A phenylalanine on a surface loop, with a lysine beside it, is the landmark of this site on the target, a pyridoxamine 5'-phosphate oxidase family protein from Atopobiaceae. The binder is a helical minibinder of 93 residues. Every structure and binding outcome described here is computed rather than measured.

Target sequence: MDREGFERAARYWTGRDEAETPDKHMESSELRAAVGRFLADHKVCALATCASGVPRCTPLEYDFHHDALWIFSEGGVKFRGLEPAVGASSAPVSVAVFEPTAKFTPLKSAQVTGRATIVDPSSPEFYQAVAEKGVPTGGTEALAAKVAKLAKMLHLVKVAPVEVDYLDSSLKKAGYDVRQHLVW

Starting design: SGLTEKEAGQALHEEFLSVFKNGTLEEVDEYLEEFVSLLAEDPEIRGVVIANGQEFIEDVKSLFKAGESAEELAERAENFMINLPILAERSNN

A model of the two together, with the target as the first chain:
């Protein structure tokens, strides 16, 4: 192709084409499903917390189910930023989930703006979060024993998403912008 | 002529397929060198094209020698372009 044609093609493939049209944005329900699948397909995140203007960025394992990220943790400095402000019921956090940088294959990541709470260890939510990791051999009694043990050893942080900035470069071939924004 | 950017993008896709289906390794190499050279003329992505262009060429040539399909090779070239502005943003931050 000639030079002018190549320049047009390159603007298209690099996502710098002129048209800003509604068909470049995923429908909200479709995007929510895609983000949910992405979060459920990954196990490691970076959790950003802040206390008294001091940020922490902590690599953690998480589970995604019931419209939230669930993080079992032994504790640590990040918990200073998980105390709600006076008059609030949750703390603001940010969560990054991403795949290693790949130059020649699709790039994927999610930046989750969310609210964090520390789950009461005696609550049904805590019990369910343990069950979601797998019901042990021995059924209900073994699960209850595991829950009681983990409740003494670990904290459970629930992150409720508020907004997600989702990057998926494979979306370009479906005609979408590679960067999508979702209000959860 | 009067192609939209999307139509030009699709025409480039077809050009990749033709080169990878019909070309010798030498012809593929020459094509990829010109492709990277043309991309490097764009100041918004020039830095990342210069930094990554040779590695891209060698990656595609290796897959071509291994018998990878023209469709897969075209996808590699498209992914290279799709990723360039993302990589440029990360390099400038």
């Amino acid at each position: 192709m000639d030079r002018e044609g190549f320049e047009r093609a390159a603007r298209y493939w690099t996502g710098r084409d002129e048209a800003e049209t509604p068909d470049k944005h995923m429908e909200s329900s479709e995007l929510r499903a895609a983000v949910g699948r992405f979060l459920a397909d990954h196990k490691v995140c970076a959790l950003a917390t802040c206390a008294s203007g001091v940020p922490r960025c902590t690599p953690l394992e998480y589970d995604f189910h019931h419209d939230a990220l669930w993080i079992f943790s032994e504790g640590g400095v990040k918990f200073r930023g998980l105390e709600p402000a006076v008059g609030a019921s949750s703390a603001p956090v940010s969560v990054a989930v991403f795949e290693p940088t790949a130059k020649f294959t699709p790039l994927k990541s999610a930046q989750v703006t969310g609210r964090a709470t520390i789950v009461d260890p005696s609550s049904p939510e805590f019990y369910q979060a343990v069950a979601e990791k797998g019901v042990p051999t021995g059924g209900t009694e073994a699960l209850a024993a595991k829950v009681a043990k983990l409740a003494k050893m670990l904290h459970l942080v629930k992150v409720a998403p508020v907004e997600v900035d989702y990057l998926d470069s494979s979306l370009k071939k479906a005609g979408y912008d590679v960067r999508q924004h979702l209000v959860w | 002529s009067g192609l939209t950017e999307k139509e030009a993008g699709q025409a480039l896709h077809e050009e990749f397929l033709s080169v990878f289906k019909n070309g010798t390794l030498e012809e593929v190499d020459e094509y990829l060198e010109e492709f990277v050279s043309l991309l490097a003329e764009d100041p918004e992505i020039r830095g990342v094209v210069i930094a990554n262009g040779q590695e891209f060429i060698e990656d595609v040539k290796s897959l071509f020698k291994a018998g990878e399909s023209a469709e897969e090779l075209a996808e590699r070239a498209e992914n290279f372009m799709i990723n360039l502005p993302i990589l440029a943003e990360r390099s400038n931050n």

Helices 3 and 4 of the binder surround that landmark, Phe104, and its neighbour Lys103. Helices 1 and 2 lie against the target's N-terminal helix, which presents Phe6, Tyr12, Trp13 and several arginines. Each mutant makes one replacement in the best design so far and is compared with it.

## Mutant 1: K6E

Once K6E is in the sequence, predicted affinity is essentially unchanged. Lys6, in binder helix 1, rests against the target's Tyr12, and glutamate does the same. Since reversing the charge matters so little, the contact probably relies on the aliphatic stem that both side chains share. The starting design remains the best so far.

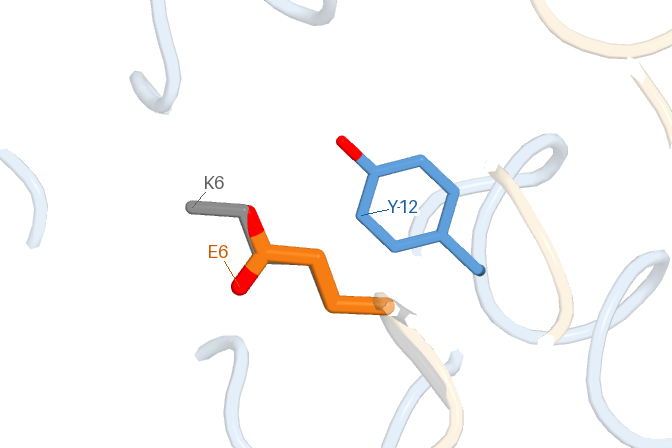
K6E beside the target's Tyr12, with the old side chain in gray, the new one in orange and the target in blue. Here and below, any dashes link polar atoms that lie close in one sampled model; the text counts only contacts that most of the models share.

## Mutant 2: I82D

Given I82D, the model expects diminished binding. Ile82, in binder helix 4, fits against the target's Trp13, Ser169 and Lys172, whereas aspartate reaches only Lys172. A nearby lysine might seem a good partner for an acid, but no salt bridge forms. The likely cost is the loss of nonpolar cover for the tryptophan ring, so isoleucine stays.

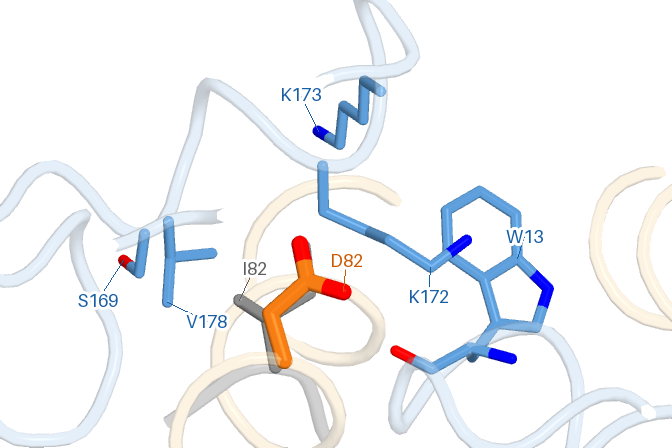
I82D among the target's Trp13, Ser169, Lys172, Lys173 and Val178.

## Mutant 3: M81F

I'd call M81F neutral for predicted binding. Met81, in binder helix 4, touches the target's Trp13. Phenylalanine keeps that contact and extends to Ala10 and Thr14. Elsewhere, the binder's Arg76 gains a hydrogen bond to the backbone of target Phe104, and its Leu87 meets target Lys103. The contacts don't explain why these additions bring no benefit, and the replacement is not kept.

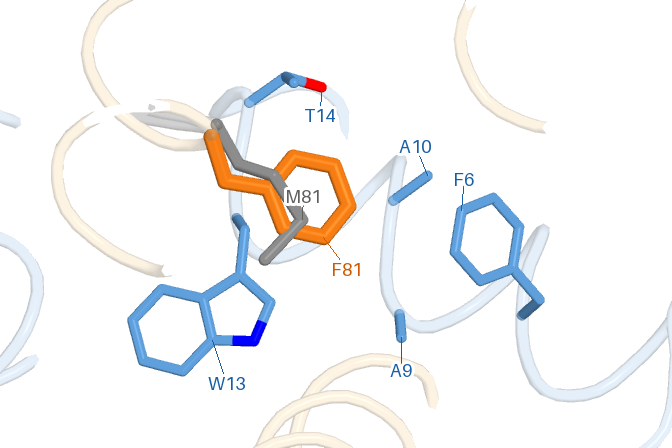
M81F with the target's Phe6, Ala9, Ala10, Trp13 and Thr14.

## Mutant 4: D59M

The D59M variant is predicted to bind on par with the best design so far. Asp59, in binder helix 3, borders the target's Phe104, as does the methionine, and the contact between binder Leu87 and target Lys103 appears again. A nonpolar side chain would normally suit an aromatic ring better than an acid does, so the tie suggests that this position is not very selective. Aspartate is retained.

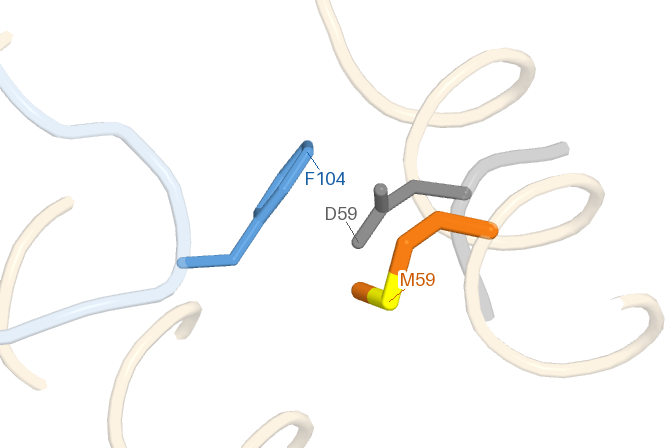
D59M next to the target's Phe104.

## Mutant 5: R90H

With R90H in place, computed affinity stays about the same. Arg90, toward the end of binder helix 4, only grazes the target's Leu107 and Leu167, and the shorter histidine makes no lasting contact. There seems to be little here to lose, and the design keeps its arginine.

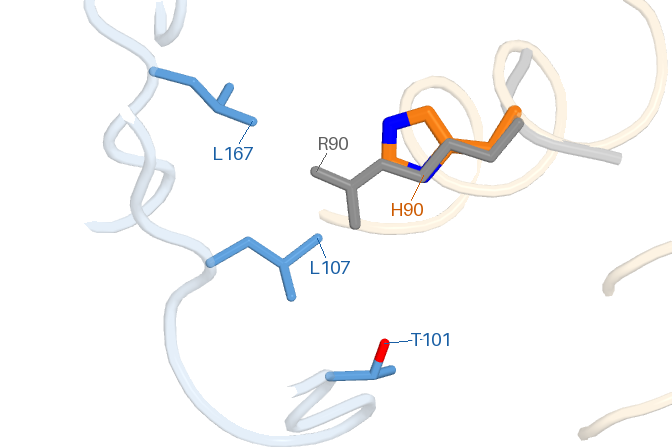
R90H near the target's Thr101, Leu107 and Leu167.

## Mutant 6: P85K

Given P85K, the model expects unaltered binding. Pro85, in binder helix 4, sits against the target's Thr14, while lysine lies along Arg16 instead. Removing a proline usually favors a helix, but here it also brings two positive groups together. These effects may cancel, or both may be small. Proline stays.

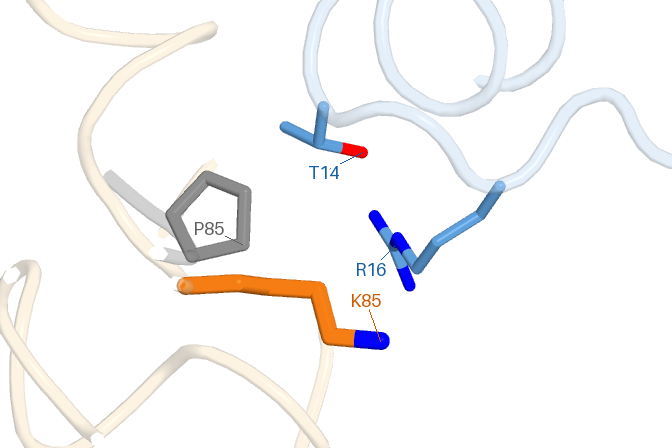
P85K with the target's Thr14 and Arg16.

## Mutant 7: E89A

E89A looks neutral for binding in the prediction. Glu89, in binder helix 4, forms a salt bridge with the target's Arg179, and alanine has no persistent partner on the target. Ion pairs at the edge of an interface often contribute little because water competes for both charges, which may be the case here. The replacement is not carried forward.

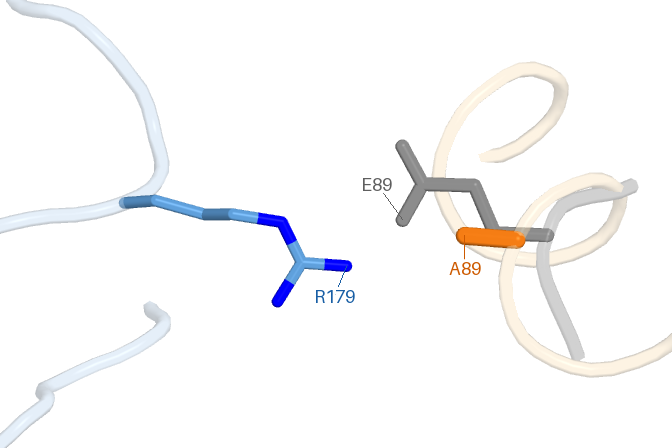
E89A opposite the target's Arg179.

## Mutant 8: L3A

The L3A variant is expected to bind about as well as the best design so far. Leu3, in the loop before binder helix 1, just brushes the target's Arg8, and alanine loses even that. The position appears peripheral, and the starting design is still the one to beat.

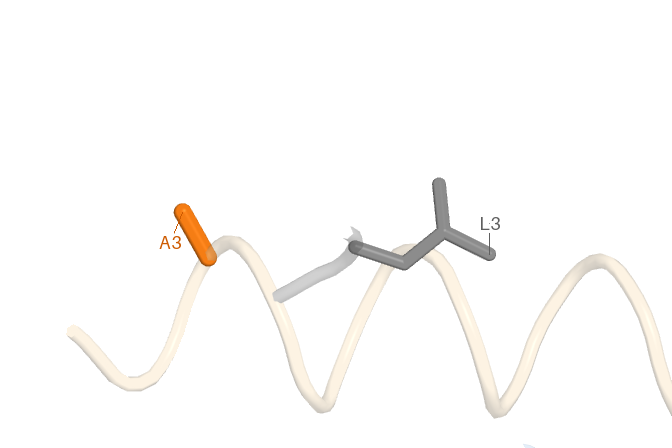
L3A, with the old binder laid onto the new pose and no target residue close enough to be drawn.

## Mutant 9: I45F

Once I45F is in the sequence, predicted affinity is higher. Ile45, in binder helix 3, hardly reaches the target's Thr14 and Arg16, but phenylalanine settles against both. The larger ring plausibly fills a gap, and an aromatic face is a good partner for an arginine side chain. Binder Leu87 also meets target Lys103, although that contact brought no predicted gain with M81F or D59M. This mutant becomes the best design so far.

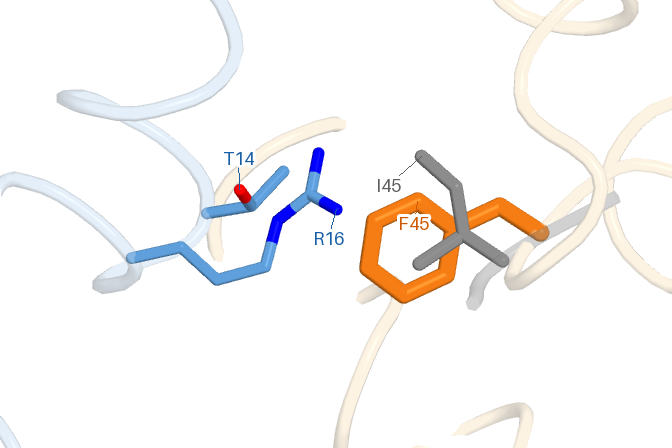
I45F with the target's Thr14 and Arg16.

## Mutant 10: L38I

Given L38I, the model expects reduced binding. Leu38, in binder helix 2, joins Leu12, Phe35 and Leu39 around the target's Phe6. Isoleucine still touches Phe6 and adds Arg3, so no lost contact accounts for the result. Its branch close to the backbone may fit the cluster less well or suit the helix less. The design keeps Leu38 along with Phe45.

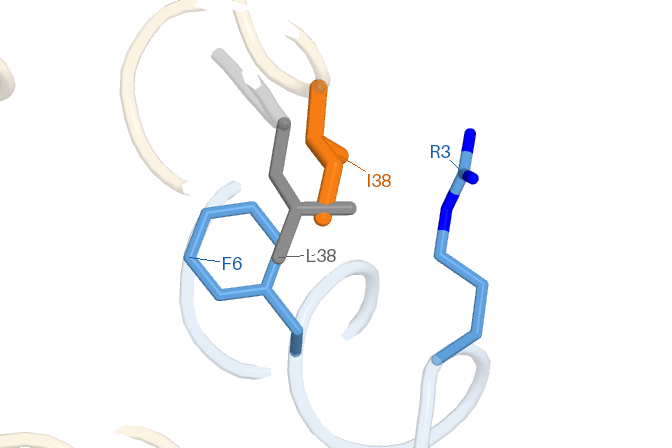
L38I beside the target's Arg3 and Phe6.

## Mutant 11: E55H

I'd call E55H a predicted loser for binding the target. Glu55, in binder helix 3, forms a salt bridge with the target's Lys103 and also lies against Phe104. Histidine keeps the ring contact but gives up the salt bridge. New contacts elsewhere, a backbone hydrogen bond between binder Leu3 and target Arg8 and a touch between binder Asn79 and target Pro106, do not compensate. Histidine probably lacks the charge and reach that suit Lys103, and glutamate stays.

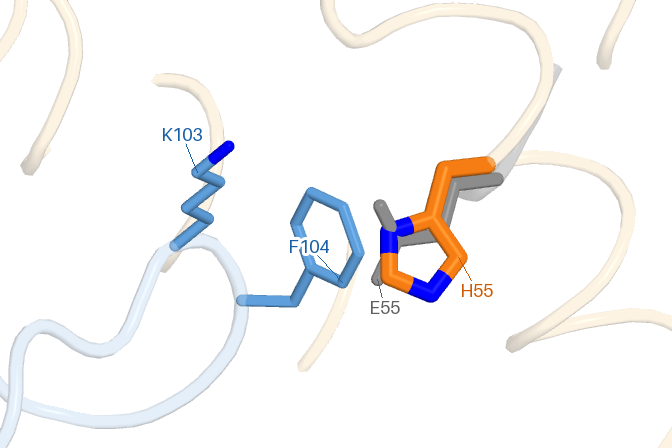
E55H with the target's Lys103 and Phe104.

## Mutant 12: F56L

The F56L variant is predicted to show stronger binding than the best design so far. Position 56, in binder helix 3, contacts the target's Phe104 with either side chain, so the contacts alone don't explain the gain. One possibility is that the smaller leucine lets the target's ring seat more comfortably while keeping its surroundings nonpolar. F56L joins I45F in the best design so far.

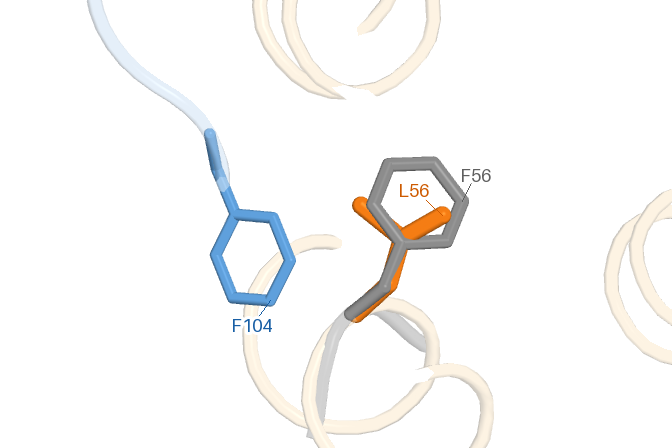
F56L next to the target's Phe104.

## Mutant 13: E55D

With E55D in the sequence, computed affinity is lower. Aspartate preserves both the salt bridge to the target's Lys103 and the contact with Phe104, but the binder's Leu87 loses touch with Lys103. Charge alone therefore seems insufficient. The shorter acid may hold the lysine in a less favorable position, and it is also a poorer helix former. Together with E55H, this suggests that both the length and the charge of glutamate matter, and Glu55 is kept.

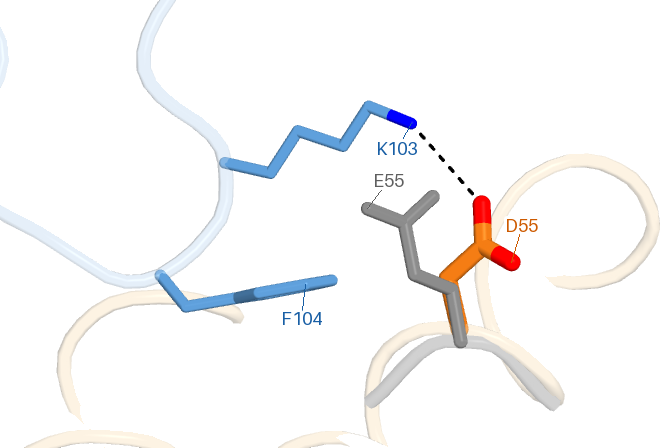
E55D with the target's Lys103 and Phe104.

## Mutant 14: E5D

Given E5D, the model expects much the same binding. Glu5, in binder helix 1, touches the target's Arg8, Arg11 and Asp17, forms a salt bridge with Arg11 and hydrogen-bonds to the backbone of Glu18. It also sits near the like charges of Glu18 and Glu20. Aspartate avoids that repulsion, adds a salt bridge with Arg8 and reaches Tyr12, but loses the hydrogen bond. The trade appears even, and glutamate stays.

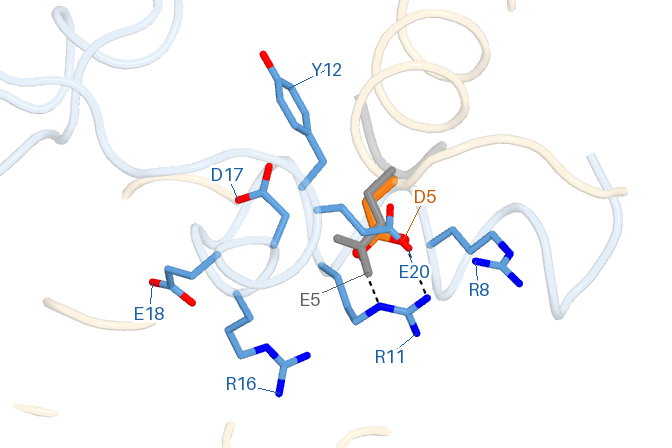
E5D among the target's Arg8, Arg11, Tyr12, Arg16, Asp17, Glu18 and Glu20.

## Mutant 15: N83L

N83L is a heavy loser for predicted binding. Asn83, in binder helix 4, hydrogen-bonds to the target's backbone at Ala102, Lys103 and Thr105, as well as to Ser169, and it rests against Leu107. With leucine, the binder can no longer be placed reliably on the target, so its new contacts are unknown. Leucine is similar in size but cannot donate or accept side-chain hydrogen bonds, and it would probably leave the loop's polar groups without partners. Asparagine is retained.

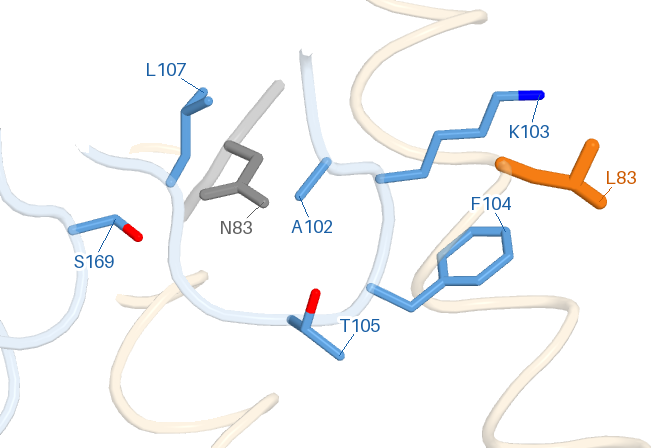
N83L, with the variant laid onto the earlier design's pose, among the target's Ala102, Lys103, Phe104, Thr105, Leu107 and Ser169.

## The resulting design

The best design overall carries I45F and F56L. It is predicted to bind far better than the starting design, and its interface is modelled with confidence.

Final design: SGLTEKEAGQALHEEFLSVFKNGTLEEVDEYLEEFVSLLAEDPEFRGVVIANGQELIEDVKSLFKAGESAEELAERAENFMINLPILAERSNN

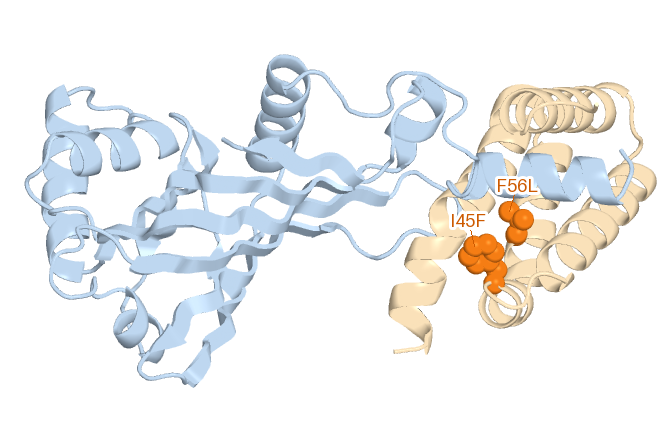
The whole final complex, with the target in pale blue, the binder in pale orange and the side chains that differ from the start as orange spheres.

## What this target wants

The predictions favor a binder that closely complements the target's loop from Ala102 to Thr105. Binder position 83 appears to need an amide such as asparagine to pair with that backbone. Position 55 does best with glutamate facing Lys103, and position 56 with leucine rather than phenylalanine against Phe104.

Along the target's N-terminal helix, the predictions favor well-fitted nonpolar side chains on the binder: isoleucine at 82 over Trp13, leucine at 38 against Phe6, and an aromatic ring at 45 reaching Thr14 and Arg16. Binder positions 3, 5, 6, 59, 81, 85, 89 and 90 each tolerate the one replacement tried.

The changes to avoid, on these predictions, are leucine in place of the amide at 83, an acid at 82, a shorter or uncharged residue at 55, and isoleucine at 38. Extra contacts alone are no assurance of stronger predicted binding.